# Fitting a minibinder to a mixed surface of charges and aromatic rings

A site that mixes oily patches with charged groups poses a chemical problem. A binder must cover the hydrophobic surface while finding partners for the polar groups it takes out of water. Our target, an NAD(P)-binding protein from Auriculariales, presents such a mixture to a 75-residue helical minibinder.

Target sequence: MPTWLITGSSRGIGFELAKQLAAVSNGTHTIFATCRNPASATALNDLAKEYKNIHVVALDVDDDETVQGAAKTVAGLLGGKGIDYLVNNAAWSEADELDTAKADTMTAMYNTHVAGSFRVYRAFLGLVRLSERKAIINVSSELGSLGDIDDPQFAEMFGAHFPSYCCAKAGLNMLTRKIAKGHPDMIVFAFAPGWLKTDMGGPNATGEVGEAVERHIKLYESATIEQFSGKFINQWGKETAW

Starting binder: SKLIAEDEKLLDKLFRIREEISQLADGIKNRNEDIDPEDYSDDVKRKLRYFKRIFRKWERRYNAVLARYERRKAQ

Predicted structure:
Amino acid sequence: MPTWLITGSSRGIGFELAKQLAAVSNGTHTIFATCRNPASATALNDLAKEYKNIHVVALDVDDDETVQGAAKTVAGLLGGKGIDYLVNNAAWSEADELDTAKADTMTAMYNTHVAGSFRVYRAFLGLVRLSERKAIINVSSELGSLGDIDDPQFAEMFGAHFPSYCCAKAGLNMLTRKIAKGHPDMIVFAFAPGWLKTDMGGPNATGEVGEAVERHIKLYESATIEQFSGKFINQWGKETAW
Amino acid sequence: SKLIAEDEKLLDKLFRIREEISQLADGIKNRNEDIDPEDYSDDVKRKLRYFKRIFRKWERRYNAVLARYERRKAQ
Repeated sequence: MPTWLITGSSRGIGFELAKQLAAVSNGTHTIFATCRNPASATALNDLAKEYKNIHVVALDVDDDETVQGAAKTVAGLLGGKGIDYLVNNAAWSEADELDTAKADTMTAMYNTHVAGSFRVYRAFLGLVRLSERKAIINVSSELGSLGDIDDPQFAEMFGAHFPSYCCAKAGLNMLTRKIAKGHPDMIVFAFAPGWLKTDMGGPNATGEVGEAVERHIKLYESATIEQFSGKFINQWGKETAW
Repeated sequence: SKLIAEDEKLLDKLFRIREEISQLADGIKNRNEDIDPEDYSDDVKRKLRYFKRIFRKWERRYNAVLARYERRKAQ
């Protein structure tokens, strides 16, 4: 019975991932859907009322005490079983510019994306190692790619914009490489999720979040050490530039 | 032909860029996940409007390439 832990599950990709995994026939998955403040996560709480295989757990990746508390809660509920898929999805962004960006914003984004993912990794590593799958997926972005920064299309659209977010995702990419090196028997990769939501897409919108997440699940479940570990994988299962 | 293949690669790249713009904008909503969208501050609304302008820039570029691609395929 696959067990999943997903950070940032109150909305967006994390919520949809929890929803689709819970809806799998026969309720074979166990889902620990985490969010910073369960009291305000109305949609996630409603989902957990509908699907008894969802456990909503308070976990703020910025707050080590909540991460440690969540690890204890999850371990107790698992009763000696492990976590097959650890999905570091919790993230945020802010529009900033190179000339006006504040170092405090850079530090705050690093703390969430890089240090936060590390806190979750360290707190749950033991449970991941108890599983058969031993998978860690760090949800990243092609904006963290050093290889793509000089691509003419990326440079035209993004240029020097968003230095804090880009630096945070580049740091997450390096952390992913380090975790993979430290655990050659585990499946550890960075993932560019794609995702198109229609309220901004107009007539050129392609795909729904539901279709994208269905694709993500298939990729996560098919991942192997040889094909995915230590790599940066896009939503189509292809390796992309660090 | 070669020009059609080049336009296909460019459209694929622009599609990936669209995805990255969406992920960035979604990150603003993640930061404000405890706030109903109708209660967003003026600062949050301004940041989201900034991403709408980026989407419009992307859209103009995408539509220009798509129109060229379709003309080339029709020949």

All structures here are computed, and every verdict on binding is a prediction from a modelled interface, not a measurement. Each mutant is compared with the template, the best design so far. Target residues are marked as such, and all others belong to the binder.

## Mutant 1

Arg18 to Met, Glu20 to His, Gly27 to Glu and Kys29's replacement, Lys29 to Leu, leave predicted affinity about the same. Met18 lets go of target Leu196. His20 avoids a charge repulsion with target Glu142 but loses a hydrogen bond to target Ser141. Glu27 keeps the backbone hydrogen bond to target Ser93, while Leu29 sheds both repulsion from target Arg11 and a salt bridge to target Asp199. Gains and losses may cancel, and the template stays.

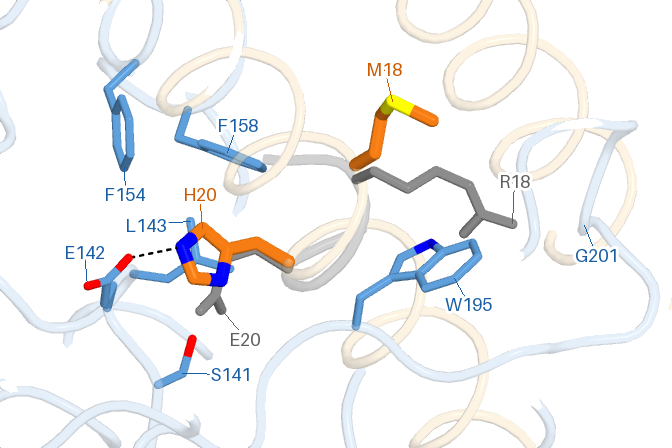
Glu20 to His and Arg18 to Met near target Glu142, Phe158 and Trp195, with old side chains gray, new ones orange and target residues blue. Each close-up shows one of several predicted models, with close polar atoms joined by dashes; the text goes by what most predictions agree on, which may be fewer bonds.

## Mutant 2

With Ile17 to Leu and Ala25 to Arg, the modelled interface deteriorates. Leu17 touches the same patch as isoleucine: target Gln153, Phe154, Met157 and Phe158. Arg25 gains a salt bridge to target Asp199, but Arg16 loses one to target Asp148. The first helix may sit less comfortably, though neither edit can be singled out.

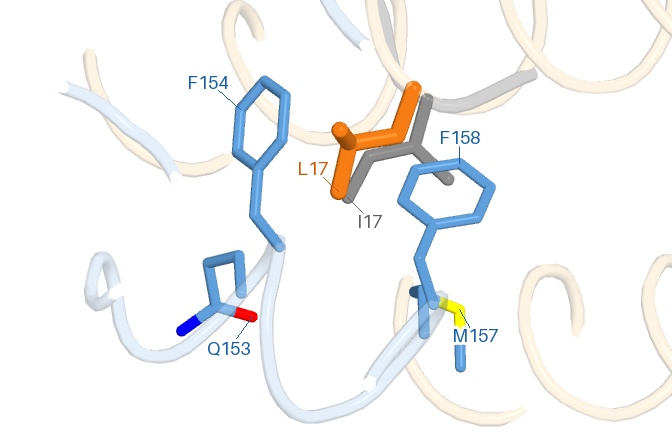
Ile17 to Leu against target Gln153, Phe154, Met157 and Phe158.

## Mutant 3

Phe15 to Ile and Glu59 to His are predicted to be tolerated, without a gain that would change the template. Phe15 rests against target Leu196 and Glu59 only grazes the target. Neither replacement makes steady contact, suggesting that these interactions matter little.

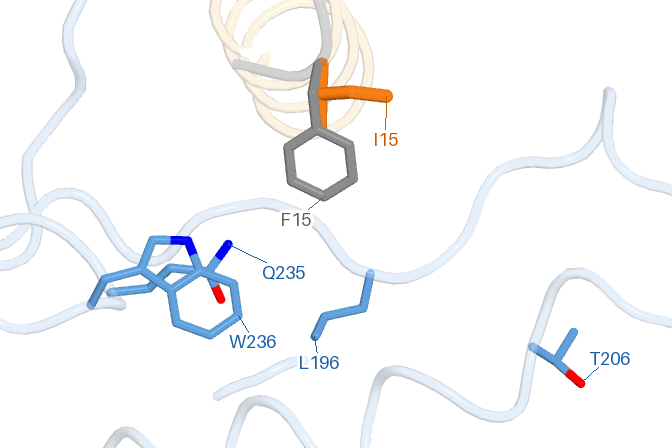
Phe15 to Ile near target Leu196 and Gln235.

## Mutant 4

Ile17 to Val, Leu24 to Tyr, Asp26 to Tyr and Arg31 to Met are expected to reduce affinity sharply. No reliable binding arrangement emerges, so explanations are tentative. Tyrosine may crowd Leu24's place among target Leu143, Phe162 and Tyr165, and Tyr26 lacks the charge that pairs with target Arg11.

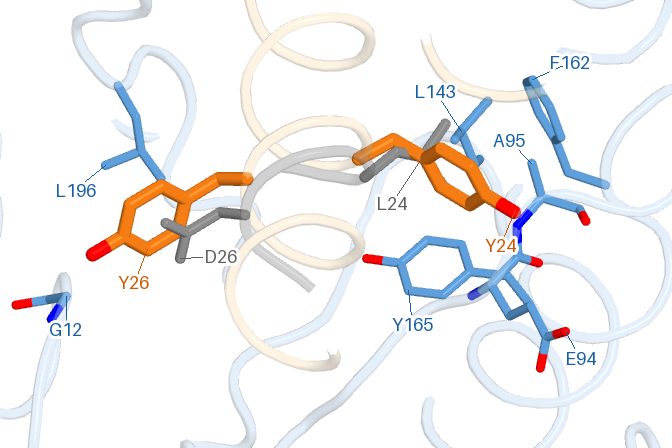
Leu24 to Tyr and Asp26 to Tyr, with target Leu143, Phe162, Tyr165 and Leu196.

## Mutant 5

Gly27 to Met and Ile28 to His are predicted to be damaging. Methionine lies against target Ala91, Trp92, Ser93 and Tyr165, but histidine gives up close packing with target Glu94. Both positions lose their backbone hydrogen bonds to target Ser93, a cost the added packing may not repay.

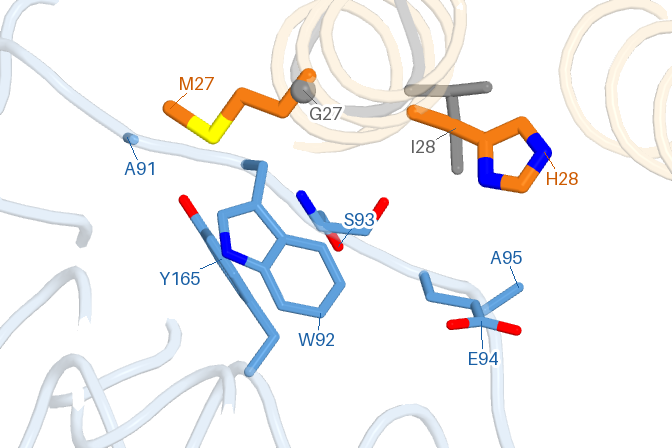
Gly27 to Met and Ile28 to His beside target Trp92, Ser93 and Glu94.

## Mutant 6

After Glu20 to Asp, Gly27 to Trp, Leu48 to Val and Tyr50 to Asp, the modelled interface deteriorates severely, and the binder cannot be placed with confidence. Asp20 may be too short to reach target Ser141, tryptophan may overfill the space beside target Ser93, and Asp50 has no ring to lay against target Phe162. Leu48 has no steady contact to lose.

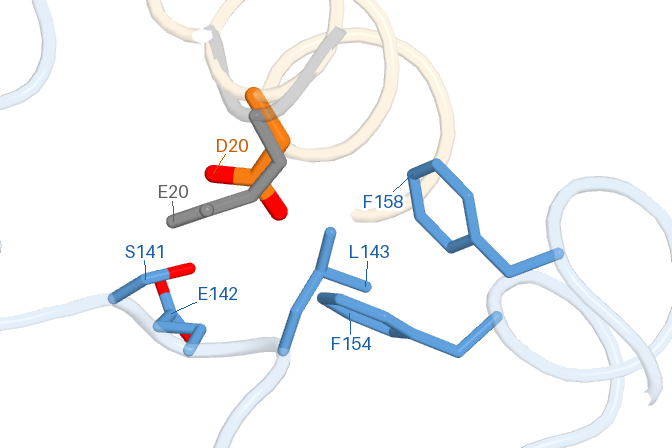
Glu20 to Asp, laid onto the template's pose, near target Ser141 and Glu142.

## Mutant 7

Ile17 to Thr, Glu20 to Lys, Ser22 to Pro and Phe51 to Leu are predicted to be very damaging. Lys20 does form a salt bridge with target Glu142, and Leu51 retains contact with target Ala95 and Phe162. However, the smaller, polar Thr17 loses target Gln153 and Phe154. Proline, lacking a backbone hydrogen bond donor, may also disturb the first helix.

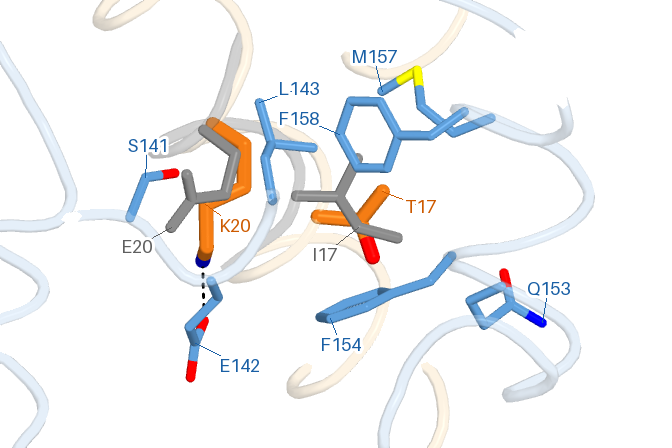
Glu20 to Lys and Ile17 to Thr facing target Glu142, Met157 and Phe158.

## Mutant 8

Asp26 to Glu and Ile28 to Val are expected to enhance affinity. Glu26 keeps the salt bridge to target Arg11 and also touches target Trp195, plausibly thanks to its extra methylene. Val28 loses packing with target Glu94 but still bonds to target Ser93 through its backbone. Gln23 loses its hydrogen bonds to target Ser140 and Tyr165, apparently an affordable cost. Both edits enter the template.

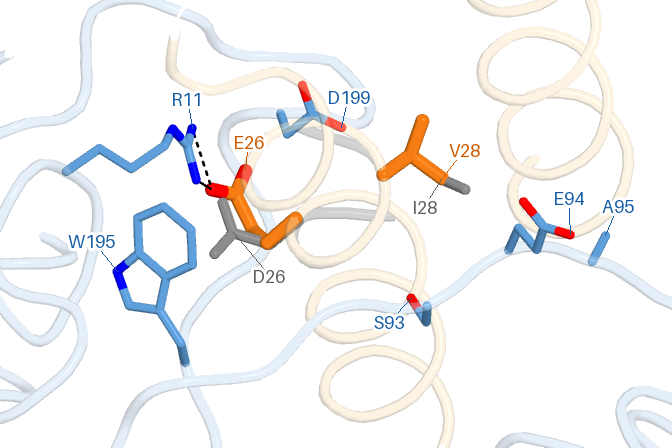
Asp26 to Glu and Ile28 to Val, with target Arg11, Ser93 and Trp195.

## Mutant 9

Ser22 to Arg and Lys47 to Arg make little difference to predicted affinity. Arg22 trades a hydrogen bond to the backbone of target Leu196 for packing against target Trp195 and Lys197. Arg47 preserves the salt bridge to target Glu94 and adds a hydrogen bond to target Ala95, while some bonds elsewhere disappear. Neither edit is kept.

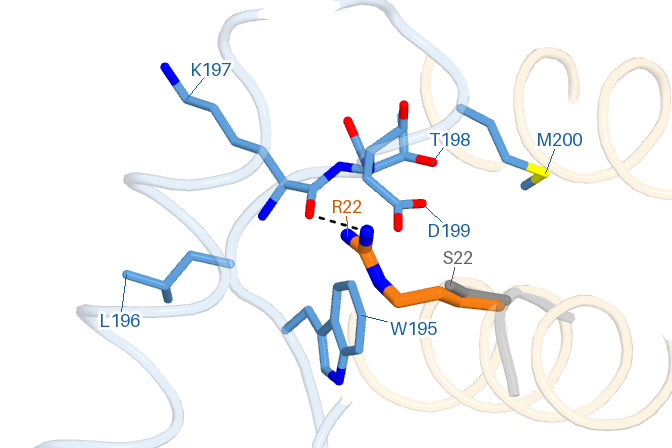
Ser22 to Arg beside target Trp195, Leu196 and Lys197.

## Mutant 10

Lys13 to Leu, Glu20 to Tyr, Glu33 to Gly and Lys57 to Leu are expected to reduce affinity. Tyr20 hydrogen bonds to target Glu142 and reaches target Phe154, but loses target Ser141. Positions 13 and 33 forfeit salt bridges to target Asp151 and Arg36 respectively, and Leu57 disengages from target Glu156 and Met157. The missing polar partnerships are a plausible cause.

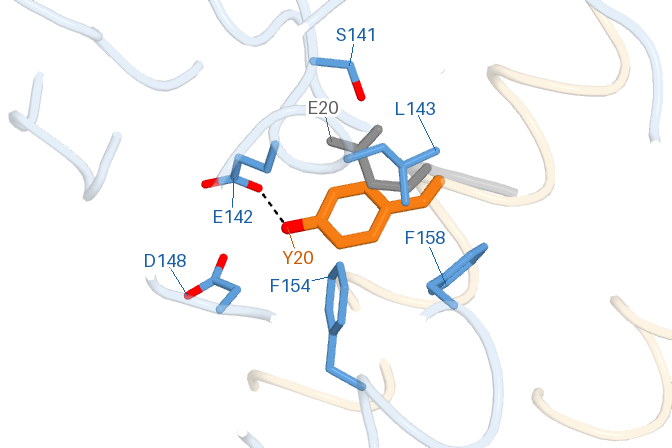
Glu20 to Tyr among target Glu142, Leu143, Phe154 and Phe158.

## Mutant 11

With Glu26 to Thr and Arg31 to Leu, the modelled interface deteriorates greatly. Short, neutral Thr26 touches target Leu196 but loses target Trp195 and the salt bridge to target Arg11. Leu31 still meets target Trp92, while dropping both a backbone hydrogen bond and a repulsion with target Arg36. The lost bridge is a likely contributor, though it is not tested alone.

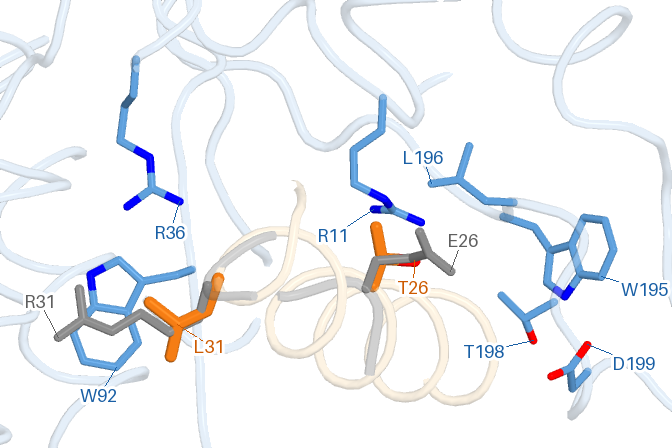
Glu26 to Thr and Arg31 to Leu, with target Arg11, Arg36 and Trp92.

## Mutant 12

Glu26 to Leu, Lys29 to Leu, Lys57 to Met and Arg61 to Leu are predicted to be strongly damaging. Leu26 rests against target Leu196 and Thr198 but cannot pair with target Arg11, and Leu29 loses the bridge to target Asp199. Met57 keeps target Met157 without bonding to target Glu156, and position 61 remains marginal. Suspicion again falls on removing the acid at 26.

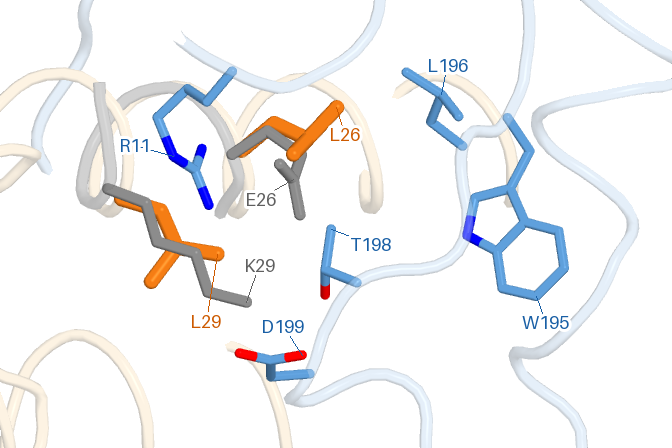
Glu26 to Leu and Lys29 to Leu near target Arg11, Leu196 and Asp199.

## Mutant 13

Lys13 to Phe, Leu24 to Ile, Glu33 to Lys and Tyr50 to Trp are expected to reduce affinity drastically. The complex is too uncertain for its contacts to be read. Phe13 cannot form a salt bridge with target Asp151, Lys33 may repel target Arg36, and the reshaped residues 24 and 50 may fit poorly around target Phe162.

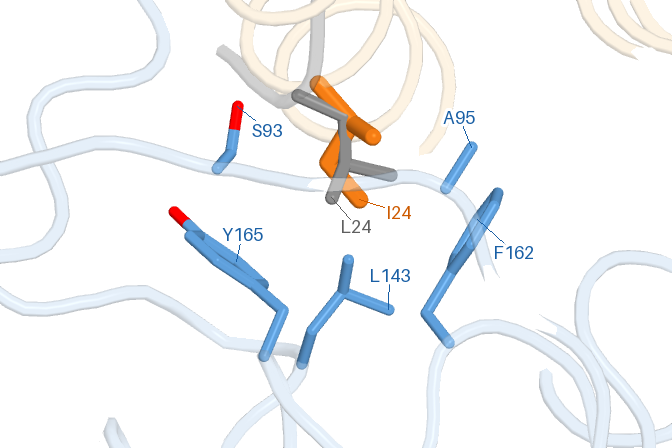
Leu24 to Ile, with target Leu143, Phe162 and Tyr165.

## Mutant 14

Given Ile17 to Phe, Asn30 to Tyr, Phe51 to Val and Lys52 to Phe, the modelled interface deteriorates steeply. Phe17 keeps isoleucine's neighbours and Phe52 reaches target Met200. But Tyr30 replaces hydrogen bonds to target Arg11 and Ala91 with packing, and Val51 scarcely reaches target Ala95 and Phe162. Extra rings seem a poor substitute for those interactions.

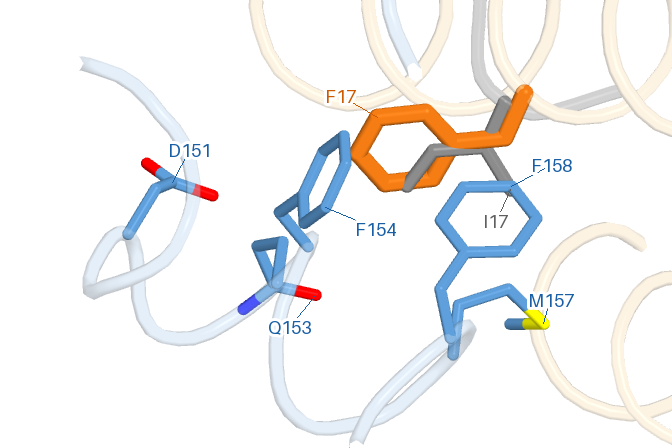
Ile17 to Phe against target Gln153, Phe154, Met157 and Phe158.

## Mutant 15

Leu14 to Phe, Ser22 to Ala, Lys29 to Leu and Lys47 to Gln are predicted to be advantageous, and all four join the template. Phe14 settles against target Gln153, which leucine only brushes. Ala22 loses the hydrogen bond to target Leu196 but generally favors a helix. Gln47 exchanges a salt bridge with target Glu94 for a hydrogen bond to the backbone of target Ala95. Leu29 gives up target Asp199 and touches target Arg11 without repulsion. It also appears in mutants 1 and 12 without a net gain, so the credit stays with the combination.

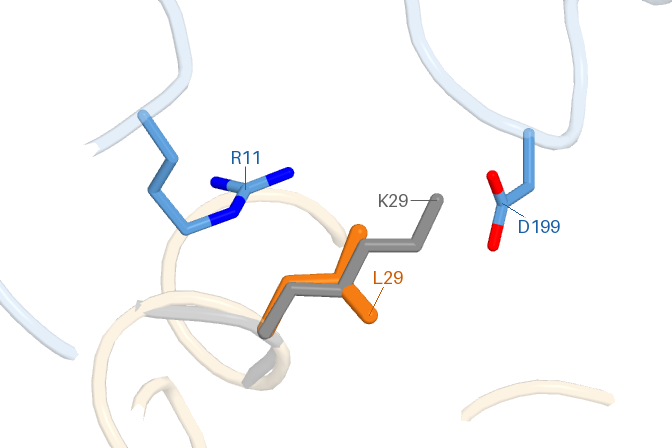
Lys29 to Leu near target Arg11 and Asp199.

## What this target wants

Mutant 15 is the best design overall, with a confidently modelled interface and far better predicted binding than the start. It carries Leu14 to Phe, Ser22 to Ala, Asp26 to Glu, Ile28 to Val, Lys29 to Leu and Lys47 to Gln.

Final binder: SKLIAEDEKLLDKFFRIREEIAQLAEGVLNRNEDIDPEDYSDDVKRQLRYFKRIFRKWERRYNAVLARYERRKAQ

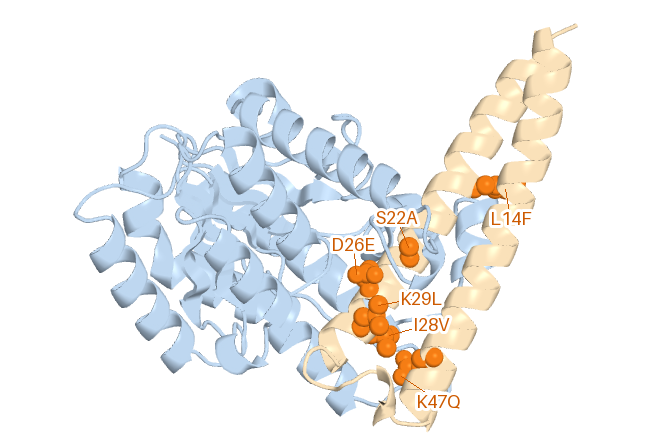
The final complex, with the target pale blue, the binder pale orange and side chains that differ from the start as orange spheres.

The predictions favor a hydrophobic centre, with Ile17 and Ile21 against target Met157 and Phe158, and Leu24, Tyr50 and Phe51 around target Phe162. Nearby, they favor complementary charges: Glu26 and Glu33 for target Arg11 and Arg36, and Lys13 and Arg16 for target Asp151, Glu142 and Asp148. Hydrogen bonds from Asn30, and from the backbone of residues 27 and 28 to target Ser93, complete the fit.

Because the edits come in groups, rules for single positions remain inferences. Positions 15, 18 and 47 appear accommodating, and a neutral leucine works at 29. The predictions argue against removing the acids at 26 and 33, putting proline in the first helix, shrinking the aromatic side chains around target Phe162, or trading the hydrogen bonds at 27, 28 and 30 for bulk.